The target is the type II toxin-antitoxin system HicB family antitoxin.

Target sequence: MRKLTCYAWGRPGDWEAICVDYDLPAQGETLDEVRRELADAVDTYLEYVADLPASERQAFLNRKAPLSLRLRLSLESKASQVLTALRLTSDRGGLARARFVVTPTA

Starting nanobody, numbered sequentially along the chain: EVQLQESGGGLVQAGGSLRLSCAASGSLSNILLMGWYRQAPGKQREVVAVILSSGTALYVDSVKGRFTISRDNAKNTVYLQMNSLKPEDTAVYYCNVHKVGEELPDEWGKGTLVTVSS

In silico complex, binder last:
């Protein structure tokens, strides 16, 4: 099963997410909602690609979000985890952040 | 529901250029991608290019470097700039919209005919 790396960030009522393996965005009001919306977007995208002729699928599968964005999101997610684990108050303005995995439905 | 209107087709010599337009109206929320497709006589409809909700453009290999898909959000219009046209590009061109959680719609517009003469 493919393991797709995703990130989310936001405040109550205003969450955003991205699947960096396919550069697919989502928005929602809660973390759970944006995770579901992103999973739905991934599944819809991959179903669309599966219906393409096999020779054309690679153009849609062999791409990711830019490296600079992937690195920034990874570092920001790790920093948030460290601050939470050390029980430090946020000094970055209050955005919650999460890193999660989406496994496409087969 | 989304309504789409294709335009911009015509007759052009090989090596020439055309710009296709796809004006969208109606329910434009929750769009995963918009795309251009083509169907030559006696062939199945095939994807040419798509533009994702992120703005990222994707192309099939046969048109990379020659075609450019773009979107003007203010006009809700998607364009296909076709350069270095070849007789093999002759087809009826269609646009369509794919929404998250839905199948690609079975209903297609009339399309716009592109004829490339040698």
């Amino acid at each position: 099963m493919r393991k797709l790396t995703c990130y989310a960030w936001g405040r109550p009522g205003d969450w955003e997410a991205i699947c960096v393996d396919y550069d697919l965005p989502a928005q929602g009001e809660t973390l759970d909602e944006v995770r579901r919306e992103l999973a739905d977007a991934v599944d819809t995208y991959l179903e669309y690609v599966a219906d393409l002729p096999a020779s054309e699928r690679q153009a849609f599968l062999n791409r990711k979000a830019p490296l600079s964005l992937r690195l920034r999101l990874s570092l920001e997610s790790k920093a948030s985890q460290v601050l939470t684990a050390l029980r430090l108050t946020s000094d970055r303005g209050g955005l919650a952040r999460a890193r999660f995995v989406v496994t496409p439905t087969a | 529901e989304v309504q789409l209107q294709e335009s911009g087709g015509g007759l052009v010599q090989a090596g020439g250029s055309l710009r296709l337009s796809c004006a969208a109206s109606g329910s434009l929320s929750n769009i995963l991608l918009m795309g251009w497709y083509r169907q030559a006589p006696g062939k199945q409809r095939e994807v040419v290019a798509v533009i994702l909700s992120s703005g990222t453009a994707l192309y099939v290999d046969s048109v990379k470097g020659r075609f450019t898909i773009s979107r003007d959000n203010a006009k809700n219009t998607v364009y296909l700039q076709m350069n270095s046209l070849k007789p093999e590009d002759t087809a009826v061109y269609y646009c369509n919209v794919h929404k998250v959680g839905e199948e690609l719609p079975d209903e297609w517009g009339k399309g716009t005919l592109v004829t490339v003469s040698s």

Every structure and binding outcome described here was predicted by computation, and none was measured.

The first trial made the mutation S54->I in the binder's CDR2, which was expected to weaken the complex greatly. S54 had rested against the target's P25, but with isoleucine the binder could not be placed on the target with confidence. Isoleucine is branched close to the backbone and has no polar group, so it may have been a poor match for a site that also borders the target's D23. The starting design remained the best design so far.

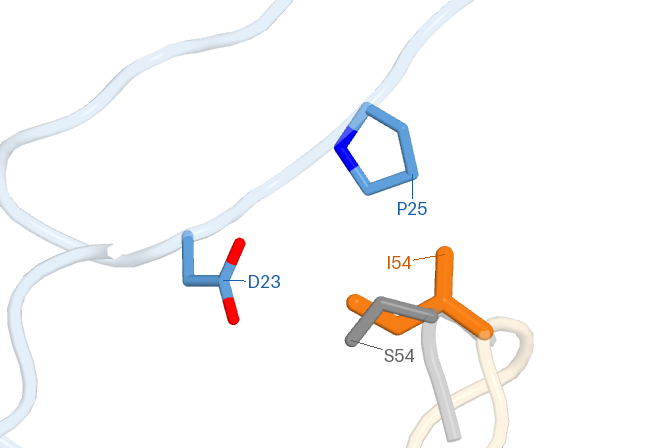
S54->I near the target's D23 and P25, with the old side chain in gray, the new one in orange and target residues in blue. Throughout, dashed lines are the polar contacts of just the one model drawn; some don't hold up in repeat predictions, and the text doesn't count them.

In trial 2, the binder was changed by L33->D in CDR1, and what followed was a severe impairment of predicted binding. L33 had lain against the target's Y48, while the variant had no reliable position on the target. Aspartate is shorter than leucine and costly to strip of water, so it was probably ill suited to covering an aromatic ring. Leucine was kept.

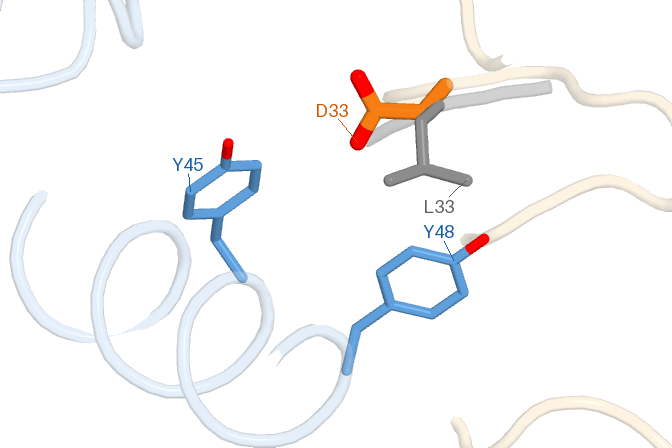
L33->D beside the target's Y45 and Y48, with the variant laid onto the earlier design's pose.

Trial 3 tested K99->G in CDR3, which impaired predicted binding. Lysine and glycine alike only grazed the target's T44, and the variant even gained a contact between the binder's V47 and the target's E56. The contacts therefore did not explain the loss. Glycine might have loosened the loop, or the positive charge might have been useful near an acidic surface. K99 stayed.

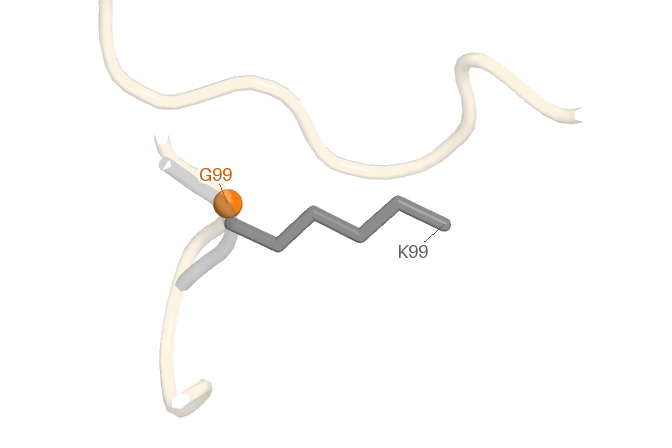
K99->G, with no target residue close enough to be drawn.

In trial 4, L32->E in CDR1 was expected to make the complex much weaker. The leucine had nestled against T44 and Y45 on a target helix, and with glutamate the binding arrangement became uncertain. As at position 33, a likely explanation was that a negative charge had been put where a nonpolar side chain covered the target. The mutation was dropped.

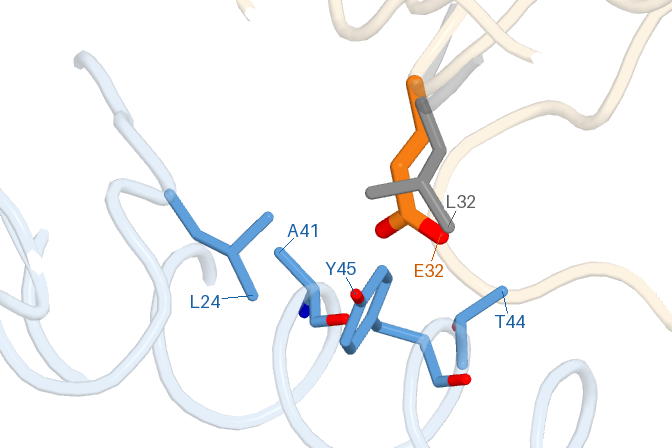
L32->E among the target's L24, A41, T44 and Y45, with the variant superimposed on the earlier design's pose.

Trial 5 changed the binder's CDR2 by L52->T, and the result was poorer predicted binding. L52 had reached the ring of the target's Y45, whereas threonine only brushed the target's D23 and R63. The shorter, more polar side chain apparently gave up a hydrophobic contact and offered little in return. The starting design was still the best design so far.

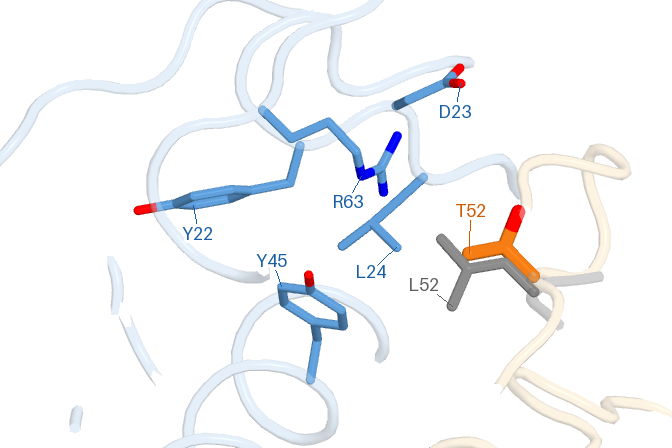
L52->T with the target's Y22, D23, L24, Y45 and R63.

Trial 6 returned to position 54 with S54->H, which improved predicted binding. Where serine had simply leaned on the target's P25, histidine lay against both P25 and D23 and formed hydrogen bonds to the side chain and backbone of D23. The binder's L52 lost its contact with the target's Y45, but the balance was still favorable.

The comparison with isoleucine was instructive, since both replacements were larger than serine. Histidine's flat ring can rest on a proline while its nitrogens make hydrogen bonds, so shape and polarity probably mattered more than added bulk. S54->H was carried forward in the new best design so far.

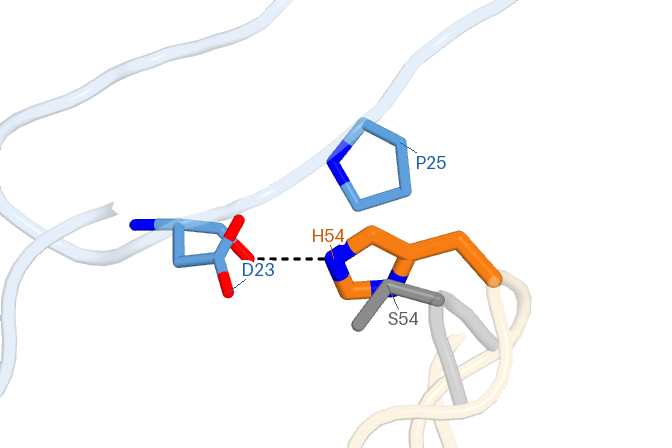
S54->H beside the target's D23 and P25.

In trial 7, G101->R in CDR3 was expected to strengthen the complex. Glycine had contributed a hydrogen bond from its backbone to the target's T44. Arginine preserved that bond, lay along the target's D40 and formed salt bridges with E37 and D40. These acidic residues sit about a helical turn apart, within reach of the same long, positively charged side chain. The gain plausibly came from engaging them without disturbing the backbone contact. G101->R joined S54->H in the best design so far.

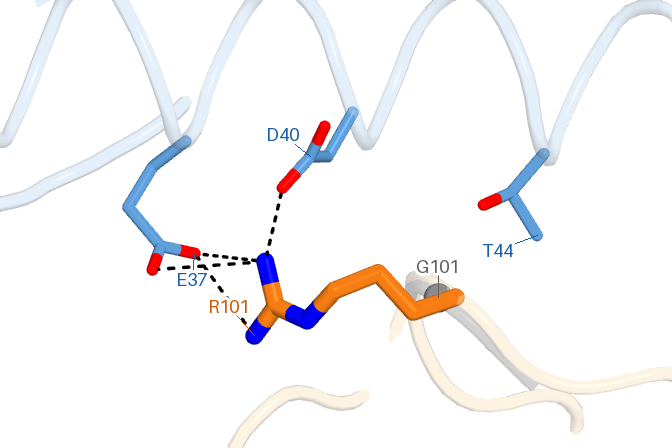
G101->R with the target's E37, D40 and T44.

For trial 8, the binder was changed by V100->I in CDR3, with essentially no net effect on predicted binding. Isoleucine sat against the target's D40 and A41, just as valine had. Both side chains are nonpolar and branched near the backbone, and the extra carbon seemed to be accommodated without finding anything new to touch. V100 was retained.

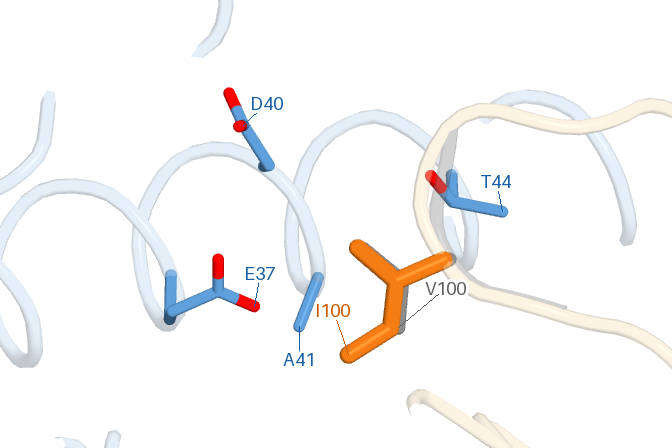
V100->I near the target's E37, D40, A41 and T44.

Trial 9 combined mutations in CDR1 and CDR3, L32->H/R101->V, and the pair badly impaired predicted binding. Beforehand, L32 had covered the target's T44 and Y45, while R101 had paired with its E37 and D40. Afterwards, no dependable model of the complex emerged. Histidine brought a polar ring to a hydrophobic contact and valine could not form salt bridges, so either might have done harm. Because they were made together, their effects could not be separated. Neither was kept.

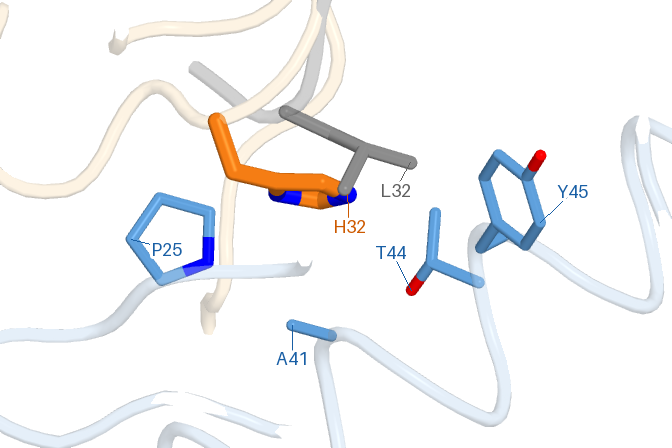
L32->H with the target's P25, A41, T44 and Y45.

In trial 10, V100->H was expected to weaken the complex considerably. Histidine still met the target's A41 but lost the contact that valine had made with D40. Given that isoleucine had been tolerated, this spot on the helix seemed to prefer a compact aliphatic side chain to a polar ring. Histidine had helped at position 54, but proximity to an aspartate was evidently not enough to make it useful. Valine stayed in place.

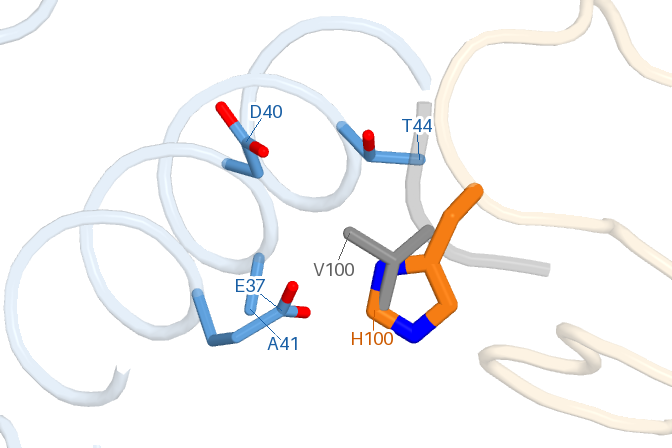
V100->H near the target's E37, D40, A41 and T44.

Trial 11 changed the binder by R101->D, and a large drop in predicted binding followed. The backbone hydrogen bond to the target's T44 survived, but the salt bridges to E37 and D40 disappeared, and the new aspartate sat close to the like charge of D40. Glycine, arginine and aspartate had all made that backbone bond, so the differences between them pointed to the side chain, and most likely to its charge. R101 was kept.

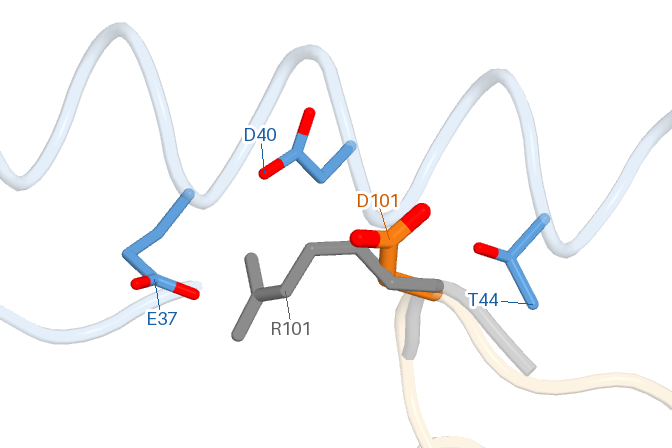
R101->D with the target's E37, D40 and T44.

Trial 12 tried L32->F, which sharply impaired predicted binding. Locally the change looked harmless: phenylalanine contacted the target's A41, T44 and Y45, and the binder's V50 picked up a contact with the target's Y48. However, the binder's H54 lost its hydrogen bonds and its close contact with the target's D23. The larger ring may have shifted the binder enough to pull CDR2 out of position, a reminder to inspect the whole interface after a mutation. L32 remained.

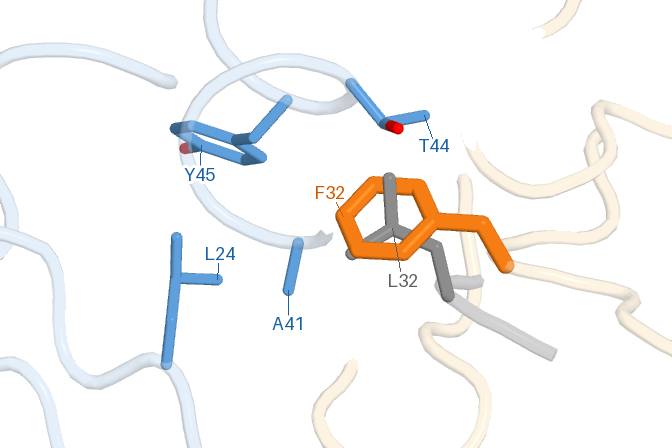
L32->F among the target's L24, A41, T44 and Y45.

In trial 13, L32->Q was expected to weaken the complex. Glutamine kept leucine's contacts with the target's T44 and Y45 and added hydrogen bonds to the backbone of A41 and Y45. Those bonds may not have repaid the cost of taking an amide out of water. Glutamine's predicted penalty was milder than those of glutamate and phenylalanine, which suggested that the site wanted a side chain both nonpolar and close to leucine in size. The best design so far was unchanged.

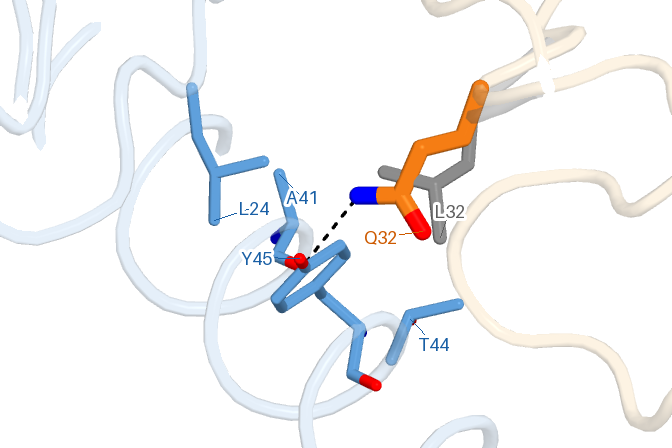
L32->Q among the target's L24, A41, T44 and Y45.

Trial 14 changed the binder by L52->F/H98->Y, in CDR2 and CDR3, and the result was enhanced predicted binding. By this stage L52 had been resting on the target's L24; phenylalanine kept that contact and also reached Y45 and R63. H98 had touched the target's T44 and Y48, whereas tyrosine lay against Y48 alone. Elsewhere, the binder's L33 gained a contact with the target's Y45, its L58 met A59, and its V47 formed a backbone hydrogen bond to E56. The binder's T56 lost its hydrogen bond to the target's D23.

A larger hydrophobic side chain filling out position 52 would fit the earlier loss with threonine, but neither mutation was tested alone, so the credit belonged to the pair. Both were carried into the best design so far.

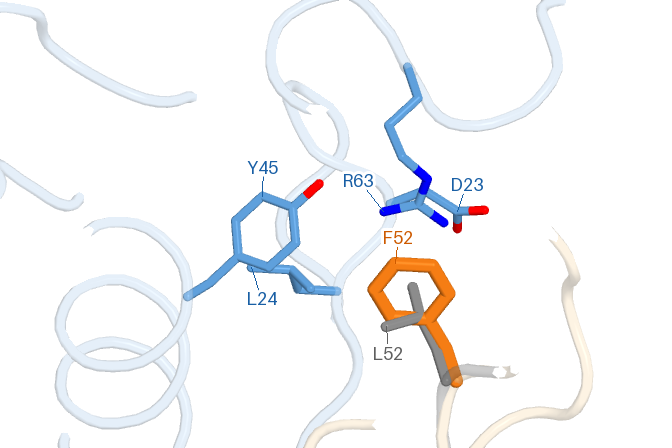
L52->F with the target's D23, L24, Y45 and R63.

Trial 15 introduced L33->Q, which greatly impaired predicted binding. L33 had by then been in contact with both Y45 and Y48 of the target, and with glutamine the binder's placement could no longer be trusted. A neutral polar residue had thus fared poorly here, as had the charged aspartate. The common cause was probably the loss of a hydrophobic side chain against the tyrosines. Leucine was retained.

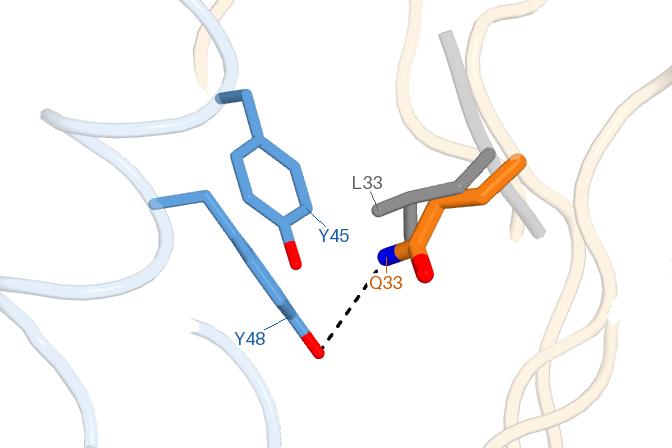
L33->Q beside the target's Y45 and Y48.

In trial 16, Y98->I was expected to leave the strength of the complex about the same. Isoleucine took over tyrosine's contact with the target's Y48, although the binder's L104 lost touch with the target's D51. Position 98 therefore appeared to need neither an aromatic ring nor a hydroxyl, provided that it covered Y48. With no clear gain, Y98 was kept.

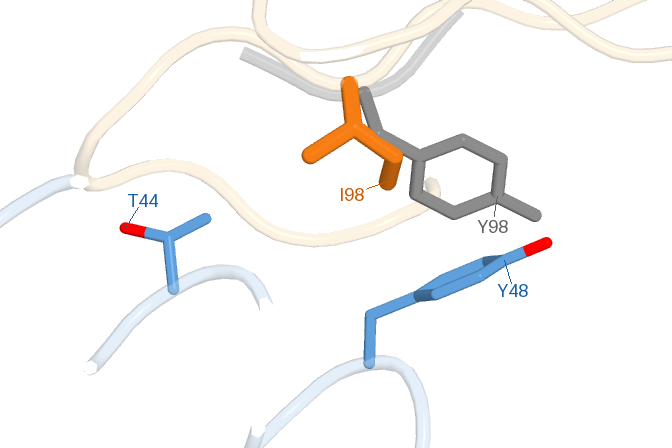
Y98->I near the target's T44 and Y48.

Trial 17 changed the binder by F52->Y, and predicted binding suffered heavily. Phenylalanine had fitted among the target's L24, Y45 and R63, but tyrosine left the complex without a credible arrangement. The only difference was a hydroxyl, which may have lacked either room or a hydrogen-bonding partner. Together with the threonine result, this suggested a site that preferred a wholly nonpolar side chain. F52 stayed.

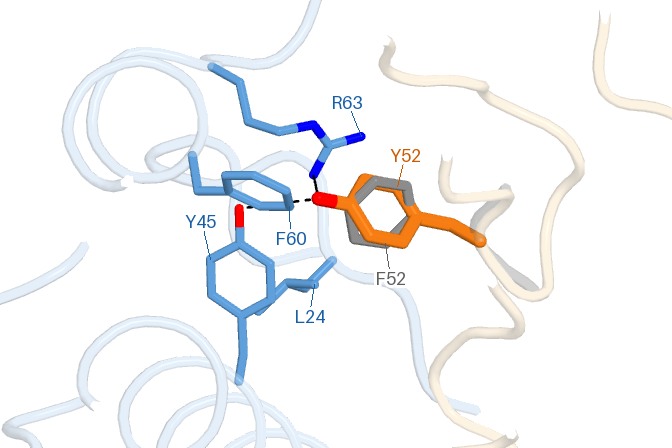
F52->Y with the target's L24, Y45, F60 and R63.

The best design overall was the one from trial 14, carrying L52->F/S54->H/H98->Y/G101->R. Its interface was modelled with confidence, and it was predicted to bind far better than the starting nanobody.

Final sequence: EVQLQESGGGLVQAGGSLRLSCAASGSLSNILLMGWYRQAPGKQREVVAVIFSHGTALYVDSVKGRFTISRDNAKNTVYLQMNSLKPEDTAVYYCNVYKVREELPDEWGKGTLVTVSS

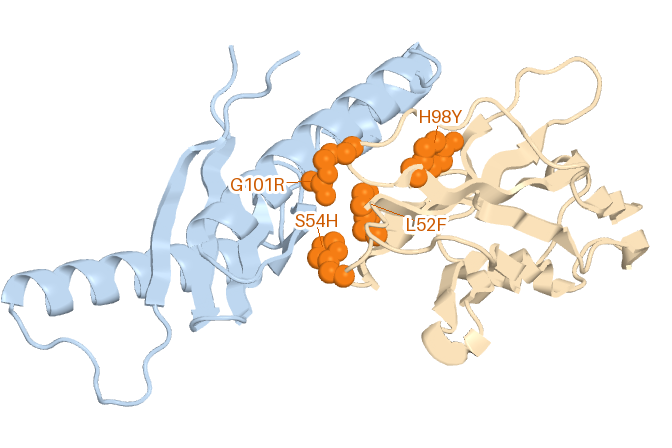
The whole final complex, with the target in pale blue, the binder in pale orange and the side chains that differ from the start as orange spheres.

For this target, the predictions favored a hydrophobic center with well-matched polar contacts around it. The center was the target's Y45 and Y48, covered by leucines at binder positions 32 and 33, phenylalanine at 52, and tyrosine or isoleucine at 98. Around it, they favored histidine at 54 to hydrogen bond with the target's D23, arginine at 101 to pair with its E37 and D40, and valine or isoleucine at 100 against its D40 and A41. Lysine was preferred to glycine at 99, for reasons the contacts did not reveal. The binder's Y37, V47, V50, L58 and L104 also met the target, chiefly around Y48, E56 and F60, but were never varied.

The predictions disfavored polar or charged side chains at binder positions 32 and 33, a bulky ring at 32, threonine or tyrosine at 52, isoleucine at 54, histidine at 100 and a negative charge at 101. Added contacts tended to be favored only when they suited the local chemistry and preserved the key interactions elsewhere.